Biochemist: The target is adenylate kinase isoenzyme 5-like, from Amniota: MVDTGETFDTGSDYEDQGDDQFNVFGEDTVGGFMEDLRKYKIIFMIGGPGSGKGTQCRKLVEKYGLTHLSTGELLRRELASGSERSKVISDVMDRGDPAPSGIILELLREAMVASLSNTQGFLIDGYPREVKQGEEFGRRIGGPHLVICMDCSADTMTNRLLRRSQSGPGADDTPKAIAKRLEAYYRVSIPVIAYYEPKTRLHKINAEGTPEEVFLQLCAAMDSIF

The starting nanobody, numbered sequentially like the target, is: QVQLVESGGGVVQPGRSLRLSCAASGSNFGRYIMGWYRQAPGKQRELVASIRKFPDITNYADSVKGRFTISRDNSKNTMYLQMNSLKPEDTAVYYCYAKEPGGSVGYPRPEKIYWGQGTQVTVSS

Predicted structure:
Amino acid sequence: MVDTGETFDTGSDYEDQGDDQFNVFGEDTVGGFMEDLRKYKIIFMIGGPGSGKGTQCRKLVEKYGLTHLSTGELLRRELASGSERSKVISDVMDRGDPAPSGIILELLREAMVASLSNTQGFLIDGYPREVKQGEEFGRRIGGPHLVICMDCSADTMTNRLLRRSQSGPGADDTPKAIAKRLEAYYRVSIPVIAYYEPKTRLHKINAEGTPEEVFLQLCAAMDSIF
Amino acid sequence: QVQLVESGGGVVQPGRSLRLSCAASGSNFGRYIMGWYRQAPGKQRELVASIRKFPDITNYADSVKGRFTISRDNSKNTMYLQMNSLKPEDTAVYYCYAKEPGGSVGYPRPEKIYWGQGTQVTVSS
Repeated sequence: MVDTGETFDTGSDYEDQGDDQFNVFGEDTVGGFMEDLRKYKIIFMIGGPGSGKGTQCRKLVEKYGLTHLSTGELLRRELASGSERSKVISDVMDRGDPAPSGIILELLREAMVASLSNTQGFLIDGYPREVKQGEEFGRRIGGPHLVICMDCSADTMTNRLLRRSQSGPGADDTPKAIAKRLEAYYRVSIPVIAYYEPKTRLHKINAEGTPEEVFLQLCAAMDSIF
Repeated sequence: QVQLVESGGGVVQPGRSLRLSCAASGSNFGRYIMGWYRQAPGKQRELVASIRKFPDITNYADSVKGRFTISRDNSKNTMYLQMNSLKPEDTAVYYCYAKEPGGSVGYPRPEKIYWGQGTQVTVSS
């Protein structure tokens, strides 16, 4: 059962990247990688808590060979790294403020560049959280080529979140907390969707069905650009 | 889960051409990044050329640029390496490979690379 064709070179495909902030601030490096990144399809995934977004992202990665980039995960990893940037992020987030947009874009770009040799495209989740971020992403990187909106009712998302909280102690998904998370989601997503709808291919996916029914709709949307 | 079988190797004189083929079996042929490595006696495997469908990109080692051309025919699940103007230093075992692309940052998974059995190319007078 062992795959004997696995690598003869034990070199890690994950490399600890140096903390070279001059490359992040330099325009020449961005310019070179801008051309390379522009060859790749970039998909934004928009969906509320409890919409099934995480499940669908995993399925899309498996089927289309995409690199899934979650801004929440990128921030969490940066915070754990102890970098100078992590201290800035920690200070801002300790105050209850959102992480700086410039840092989030840096993290996205760095992760995209690191993946170029091993990806068929990018599935970006948790970004943008405001129209200005989307404008800056388009200017600095390009795309998106597709925006997917996981569309389901607040009731469906609430019920899915309540079921999830019953399966784990200490979950923060009380009914009041859920309502607050949904309100925040709509506040962020409505202007972003309105911004992209006239500018790019945008698909509203009915996320009420089973994971398999939802995935079929997603495949149809993906096949429009792959 | 994909199996790869190379063919088309042989012994040729310098300046001549060969065409290698790599037939793939298994599901989802189009998702893989594919290409050729070669290994000369006593040397490590080195990348010769790679091709992917999305984006439609080919890459070549400097030592073969302008002489070798990689292509794929997805309807036949087959990849090709056209090798022109062959030199003695091109002598090696040529392996086709397929690599699973993608993943989630923060959730590392082992890189999966599938290899063919190799086909010998010998360039000598």

Structural biologist: All structures and outcomes here are computed rather than measured, with each effect judged by comparing predicted interfaces.

Biochemist: The first step pairs Phe54→Ile with Arg109→Leu. What do those binder residues touch?

Structural biologist: Phe54 in CDR2 rests against target Gln120 and Phe226, and Arg109 in CDR3 forms a salt bridge with target Glu62. Predicted binding is reduced, so the starting design stays the parent. No reliable pose emerges, and neither swap can be singled out.

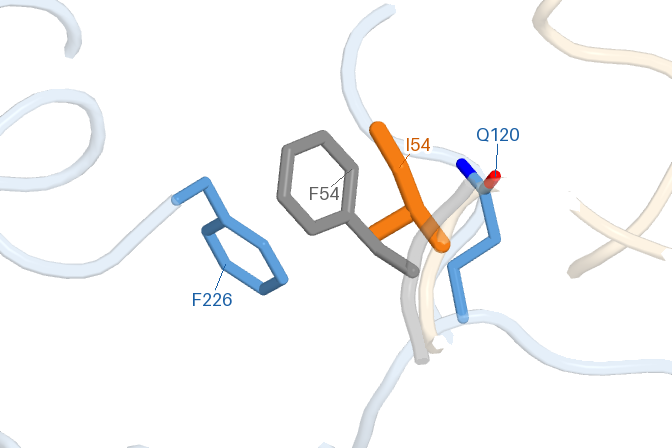
Phe54→Ile beside target Gln120 and Phe226, with the old side chain gray, the new one orange and target residues blue. Each close-up shows one of several predicted models, with close polar atoms joined by dashes; the text goes by what most predictions agree on, which may be fewer bonds.

Biochemist: What about Gly103→Arg with Glu111→Asp, both in CDR3?

Structural biologist: Gly103 hydrogen-bonds backbone to backbone with target Leu66 and His68, while Glu111 has no stable contact. The pair underperforms in silico. Its placement is uncertain, so crowding by arginine is only a guess.

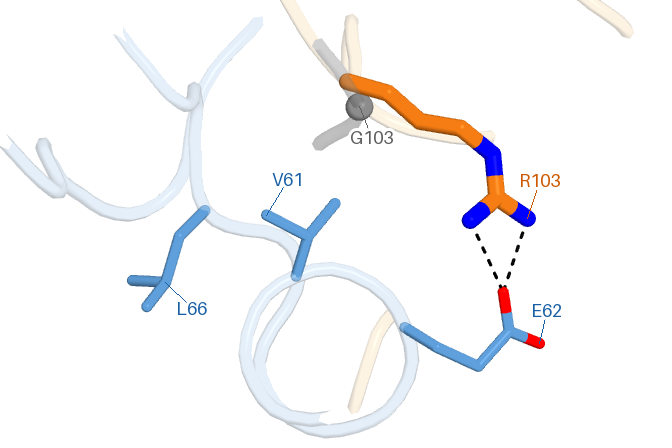
Gly103→Arg near target Val61, Glu62 and Leu66.

Biochemist: And Glu111→Asp with Gly102→Ser?

Structural biologist: Gly102 bonds to the backbone of target Asn118. Predicted binding is essentially unchanged, and neither swap is kept. Ser102 retains that bond and adds one to target Thr67, but binder Gly103 loses target Leu66, perhaps cancelling the gain. Asp111 seems tolerable, which casts suspicion on the previous arginine.

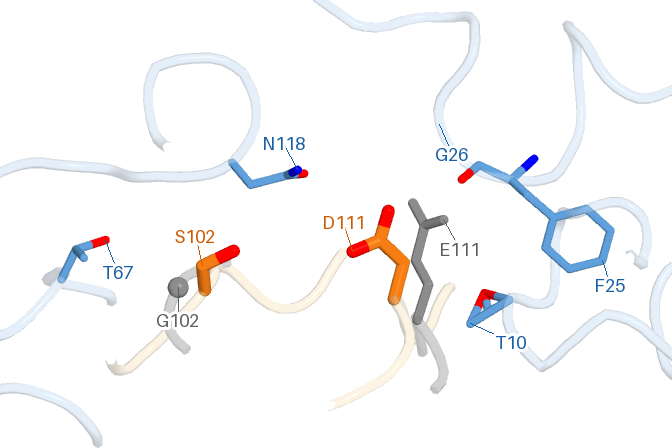
Gly102→Ser and Glu111→Asp near target Thr67 and Asn118, with the old binder overlaid on the new pose.

Biochemist: Further along CDR3, what does Gly106→Ser do?

Structural biologist: Gly106 only grazes target Glu73 and Arg77. Predicted affinity stays about level, so the parent stands. Ser106 and binder Val105 settle against target Glu73, while Val105 leaves target Leu69, apparently an even trade.

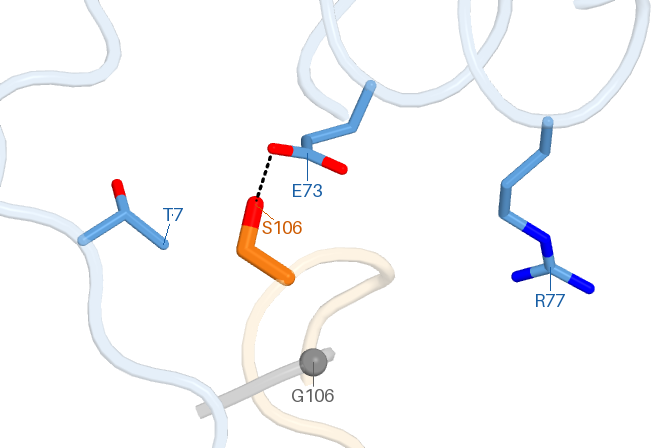
Gly106→Ser near target Glu73 and Arg77.

Biochemist: How does Glu111→Gln fare?

Structural biologist: The glutamate has no steady partner, yet this swap is expected to hurt. The pose shifts and Gln111 merely brushes target Asn118. The contacts don't explain the decline.

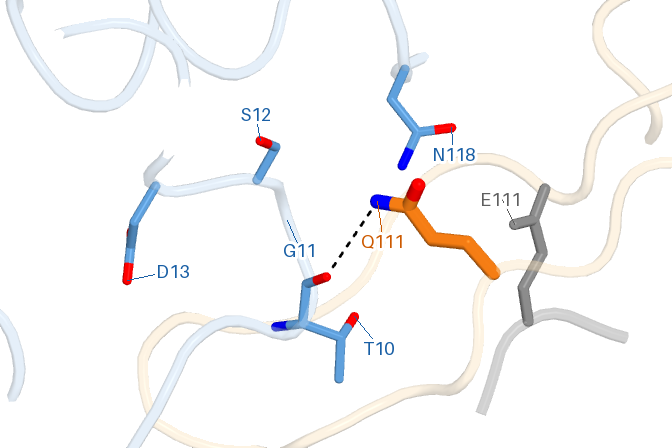
Glu111→Gln near target Asp13 and Asn118.

Biochemist: What happens with Pro101→Lys and Gly106→Arg?

Structural biologist: Pro101 in CDR3 lies against target Gly65, Thr119 and Gln120, and Gly106 skims the target's Glu73 helix. Predicted affinity is much lower. Two long, charged side chains may be hard to accommodate, but there is no dependable pose to confirm that.

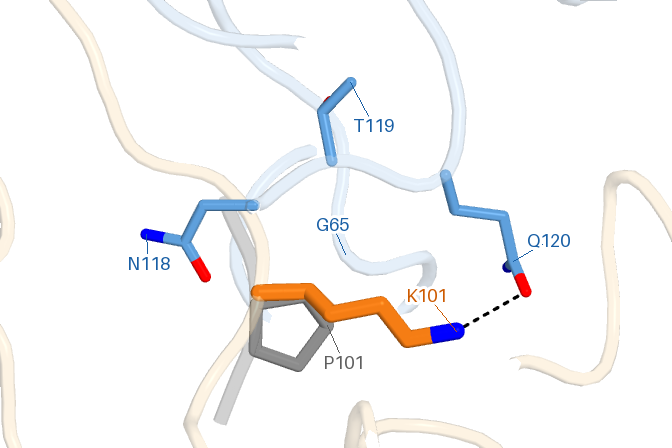
Pro101→Lys near target Gly65, Thr119 and Gln120.

Biochemist: And Lys53→Arg, in CDR2?

Structural biologist: Lys53 makes glancing contact with target Gln120. The variant performs about like the parent in silico and is set aside. Arg53 bonds to Gln120 through its backbone, which needs no particular side chain, while binder Pro55 loses target Tyr40.

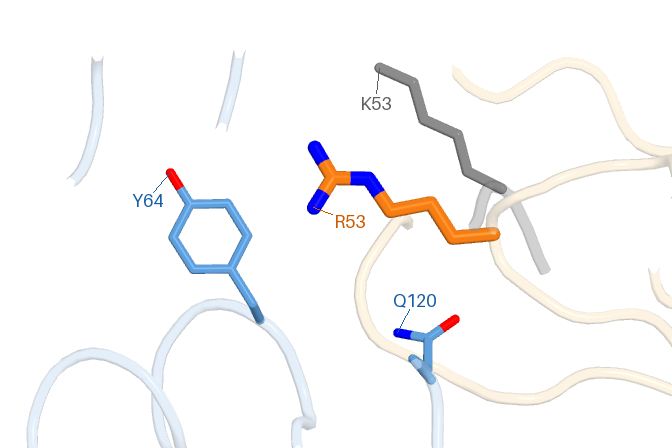
Lys53→Arg near target Tyr64 and Gln120.

Biochemist: What comes of Pro101→Gly with Gly106→Ser?

Structural biologist: Pro101 still sits on target Gly65, Thr119 and Gln120, with Gly106 close to target Glu73. Predicted binding is improved, and this becomes the parent. Gly101 touches little, but Ser106 hydrogen-bonds to Glu73, and binder Asn28, Ile33 and Leu47 gain contacts with target Glu62, Gln120 and Phe33, respectively. Since Ser106 alone was neutral, removing the rigid proline probably lets the binder settle, possibly with the serine's help.

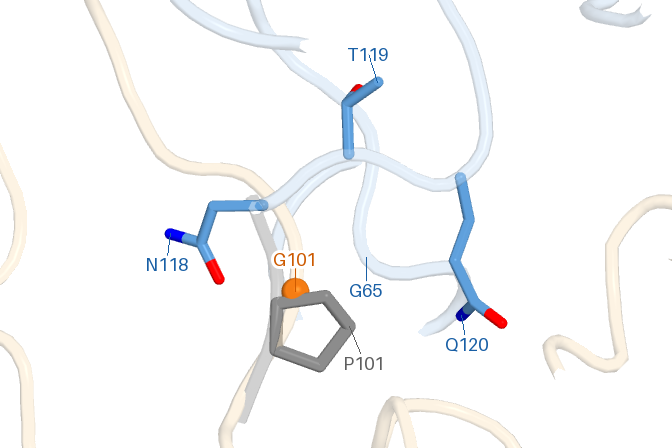
Pro101→Gly near target Gly65, Asn118, Thr119 and Gln120.

Biochemist: On that parent, what about Arg31→Ser and Ile57→Leu?

Structural biologist: Arg31 in CDR1 forms a salt bridge with target Glu62 and a backbone bond to target Gln120; Ile57 in CDR2 leans on target Lys39 and Tyr40. Together the swaps are expected to hurt. Ser31 keeps only the backbone bond and Leu57 only Lys39, so either lost charge pairing or poorer packing could be responsible.

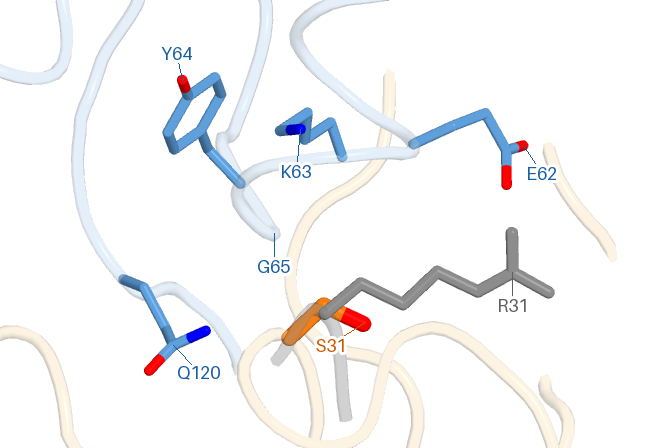
Arg31→Ser near target Glu62 and Gln120.

Biochemist: How about Gly103→Phe with Ser104→Thr?

Structural biologist: Gly103 pairs with the backbone of target Leu66 and His68, and Ser104 lightly touches that histidine. Predicted affinity is lower. The backbone bonds survive, and the new side chains meet target Thr67 and His68, but binder Leu47 and Asn59 lose target Phe33. Added bulk may tilt the binder off that patch.

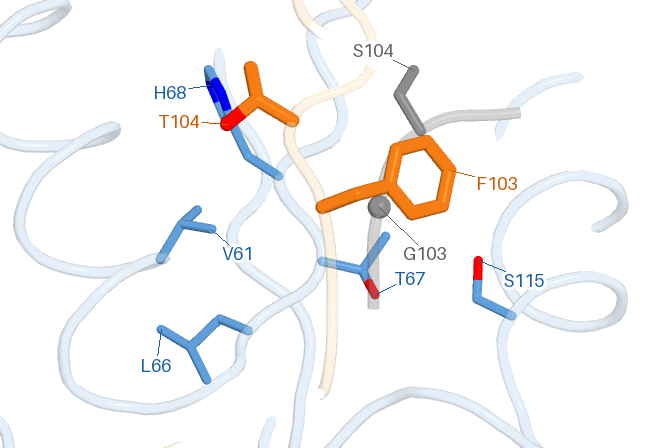
Gly103→Phe and Ser104→Thr near target Leu66, Thr67 and His68, with the old binder overlaid on the new pose.

Biochemist: What does Glu111→Gln do on this parent?

Structural biologist: Glu111 again lacks a stable partner. The variant strongly outperforms the parent in silico and replaces it. Gln111 and binder Lys99 both hydrogen-bond to target Asn118, and binder Val105 gains target Ser70, though some contacts go, including binder Arg31's salt bridge. This same swap was unfavorable earlier, so the loop carrying Gly101 and Ser106 probably positions the amide better.

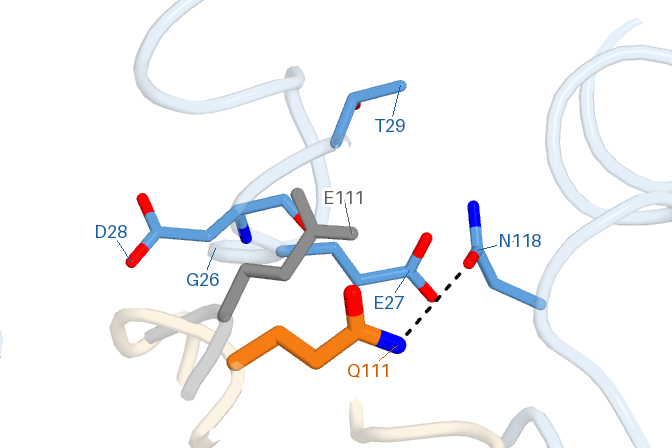
Glu111→Gln near target Asp28 and Asn118, with the old binder overlaid on the new pose.

Biochemist: And Lys53→Gln?

Structural biologist: Lys53 now bonds through its backbone to target Gln120. Predicted binding is sharply reduced. Gln53 keeps that bond, but binder Arg52 and Phe54 lose contacts with Gln120, and binder Val105 loses its backbone bond to target His68. Arginine was tolerated on an earlier parent, so positive charge may help hold the pose.

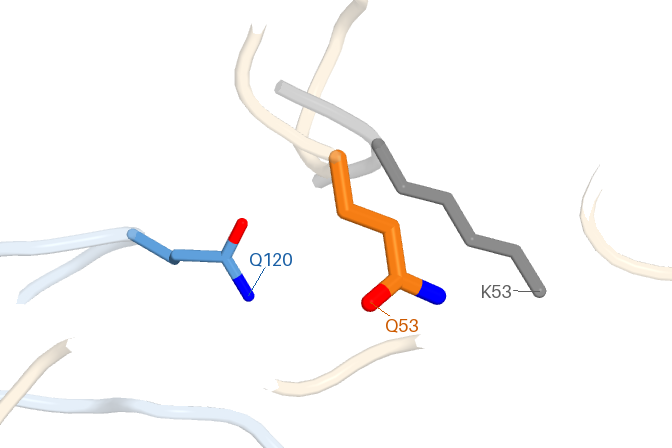
Lys53→Gln beside target Gln120.

Biochemist: What follows from Arg31→Leu with Asn59→Arg?

Structural biologist: Arg31 contacts target Glu62 and Gln120, while Asn59 in CDR2 touches target Phe33 and hydrogen-bonds to target Glu35. This step underperforms badly in silico. Leu31 loses Glu62, and Arg59 gains target Phe25 but gives up Glu35. Neighboring CDR1 contacts also disappear, suggesting that new packing cannot repay the lost polar bonds, whichever swap is responsible.

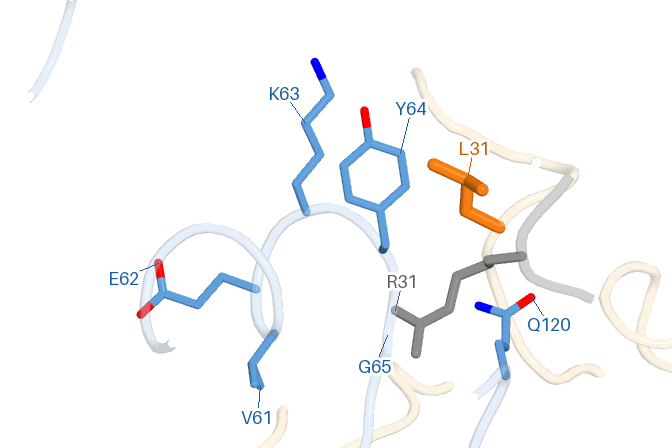
Arg31→Leu near target Glu62 and Gln120.

Biochemist: What about Pro110→Ile, in CDR3?

Structural biologist: Pro110 just brushes target Phe22. Predicted affinity is lower with isoleucine, which finds no lasting contact as the pose shifts. Proline's ring may help shape the loop, but the contacts say little.

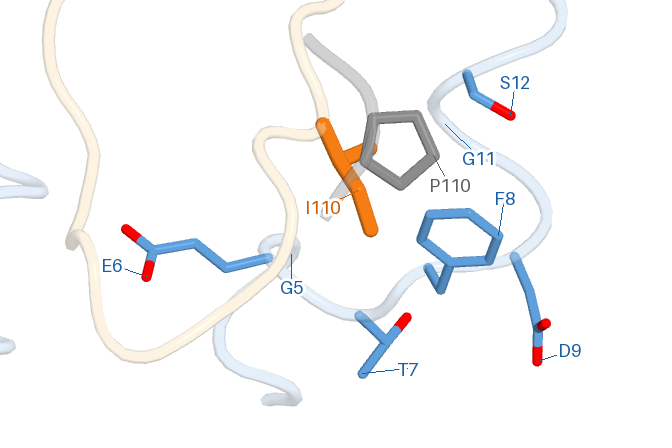
Pro110→Ile near target Thr7, Phe8 and Asp9, with the old binder overlaid on the new pose.

Biochemist: How does Ser106→Tyr do?

Structural biologist: Ser106 now sits at the fringe of target His68, Ser70 and Glu73. The swap is expected to hurt considerably. Tyrosine spreads over target Leu69, Ser70, Glu73, Leu74 and Arg77, but binder Ser104 and Val105 lose their hydrogen bonds to His68. The ring probably pries the loop off the target's strand.

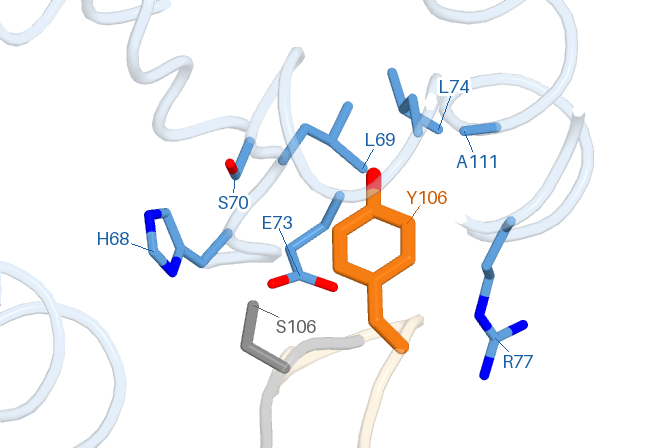
Ser106→Tyr near target His68, Glu73 and Arg77, with the old binder overlaid on the new pose.

Biochemist: And Gly102→Phe?

Structural biologist: Gly102 links the backbones of target Gly65 and Asn118. Predicted binding is greatly reduced, with no trustworthy pose to inspect. Serine was tolerated earlier, so the site may have room only for small residues.

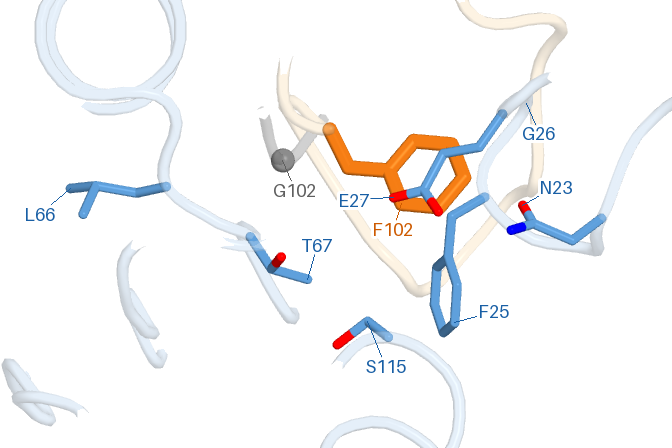
Gly102→Phe near target Phe25, Leu66 and Thr67, with the variant overlaid on the parent's pose.

Biochemist: What about Arg52→Tyr with Tyr114→Gln?

Structural biologist: Arg52 in CDR2 forms a salt bridge with target Glu35 and hydrogen-bonds to target Tyr40 and the backbones of target Leu116, Ser117 and Thr119. Tyr114 in CDR3 has no steady contact. Predicted affinity is far lower. Tyr52 lies against Tyr40, Thr119 and target Gln120, but of those polar bonds keeps only the one to Leu116, and Gln114 finds no partner. Losing arginine's network is the likely cause, although the swaps aren't separated.

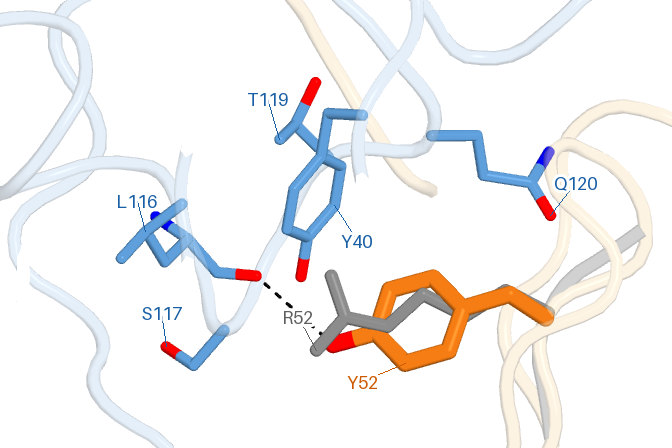
Arg52→Tyr near target Tyr40, Leu116 and Thr119, with the old binder overlaid on the new pose.

Biochemist: Which design comes out best overall?

Structural biologist: The one carrying Pro101→Gly, Gly106→Ser and Glu111→Gln, with a confidently modelled interface and much higher predicted affinity than the start: QVQLVESGGGVVQPGRSLRLSCAASGSNFGRYIMGWYRQAPGKQRELVASIRKFPDITNYADSVKGRFTISRDNSKNTMYLQMNSLKPEDTAVYYCYAKEGGGSVSYPRPQKIYWGQGTQVTVSS

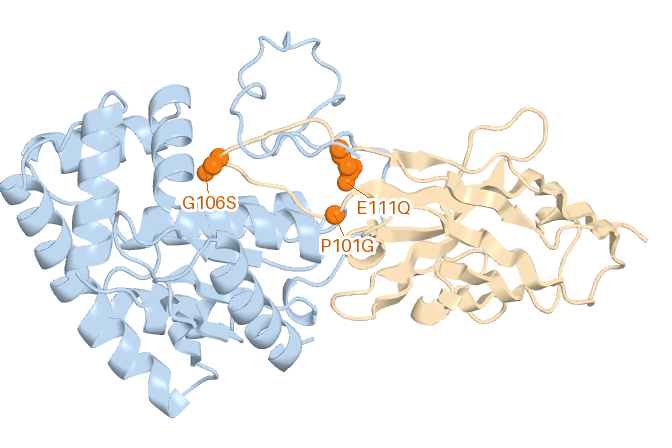
The whole final complex, with the target pale blue, the binder pale orange and side chains that differ from the start as orange spheres.

Biochemist: So what does this target want from a binder?

Structural biologist: The predictions favor a CDR3 whose backbone, from Gly102 to Val105, lies close along target Gly65 to His68, with small residues at binder positions 101 to 104 and 106. In that setting, they favor a neutral amide at 111, joining binder Lys99 on target Asn118.

In CDR2 they favor Arg52 for its polar network, a positive residue at 53, Asn59 against target Phe33 and Glu35, and hydrophobic packing by Phe54 on target Phe226 and by Pro55 and Ile57 on target Tyr40. CDR1, with Arg31 retained, holds target Glu62 and Gln120.

They disfavor replacing binder Pro110, trading away those polar bonds, and putting bulky side chains at 102, 103 or 106, even where the bulk adds local contact.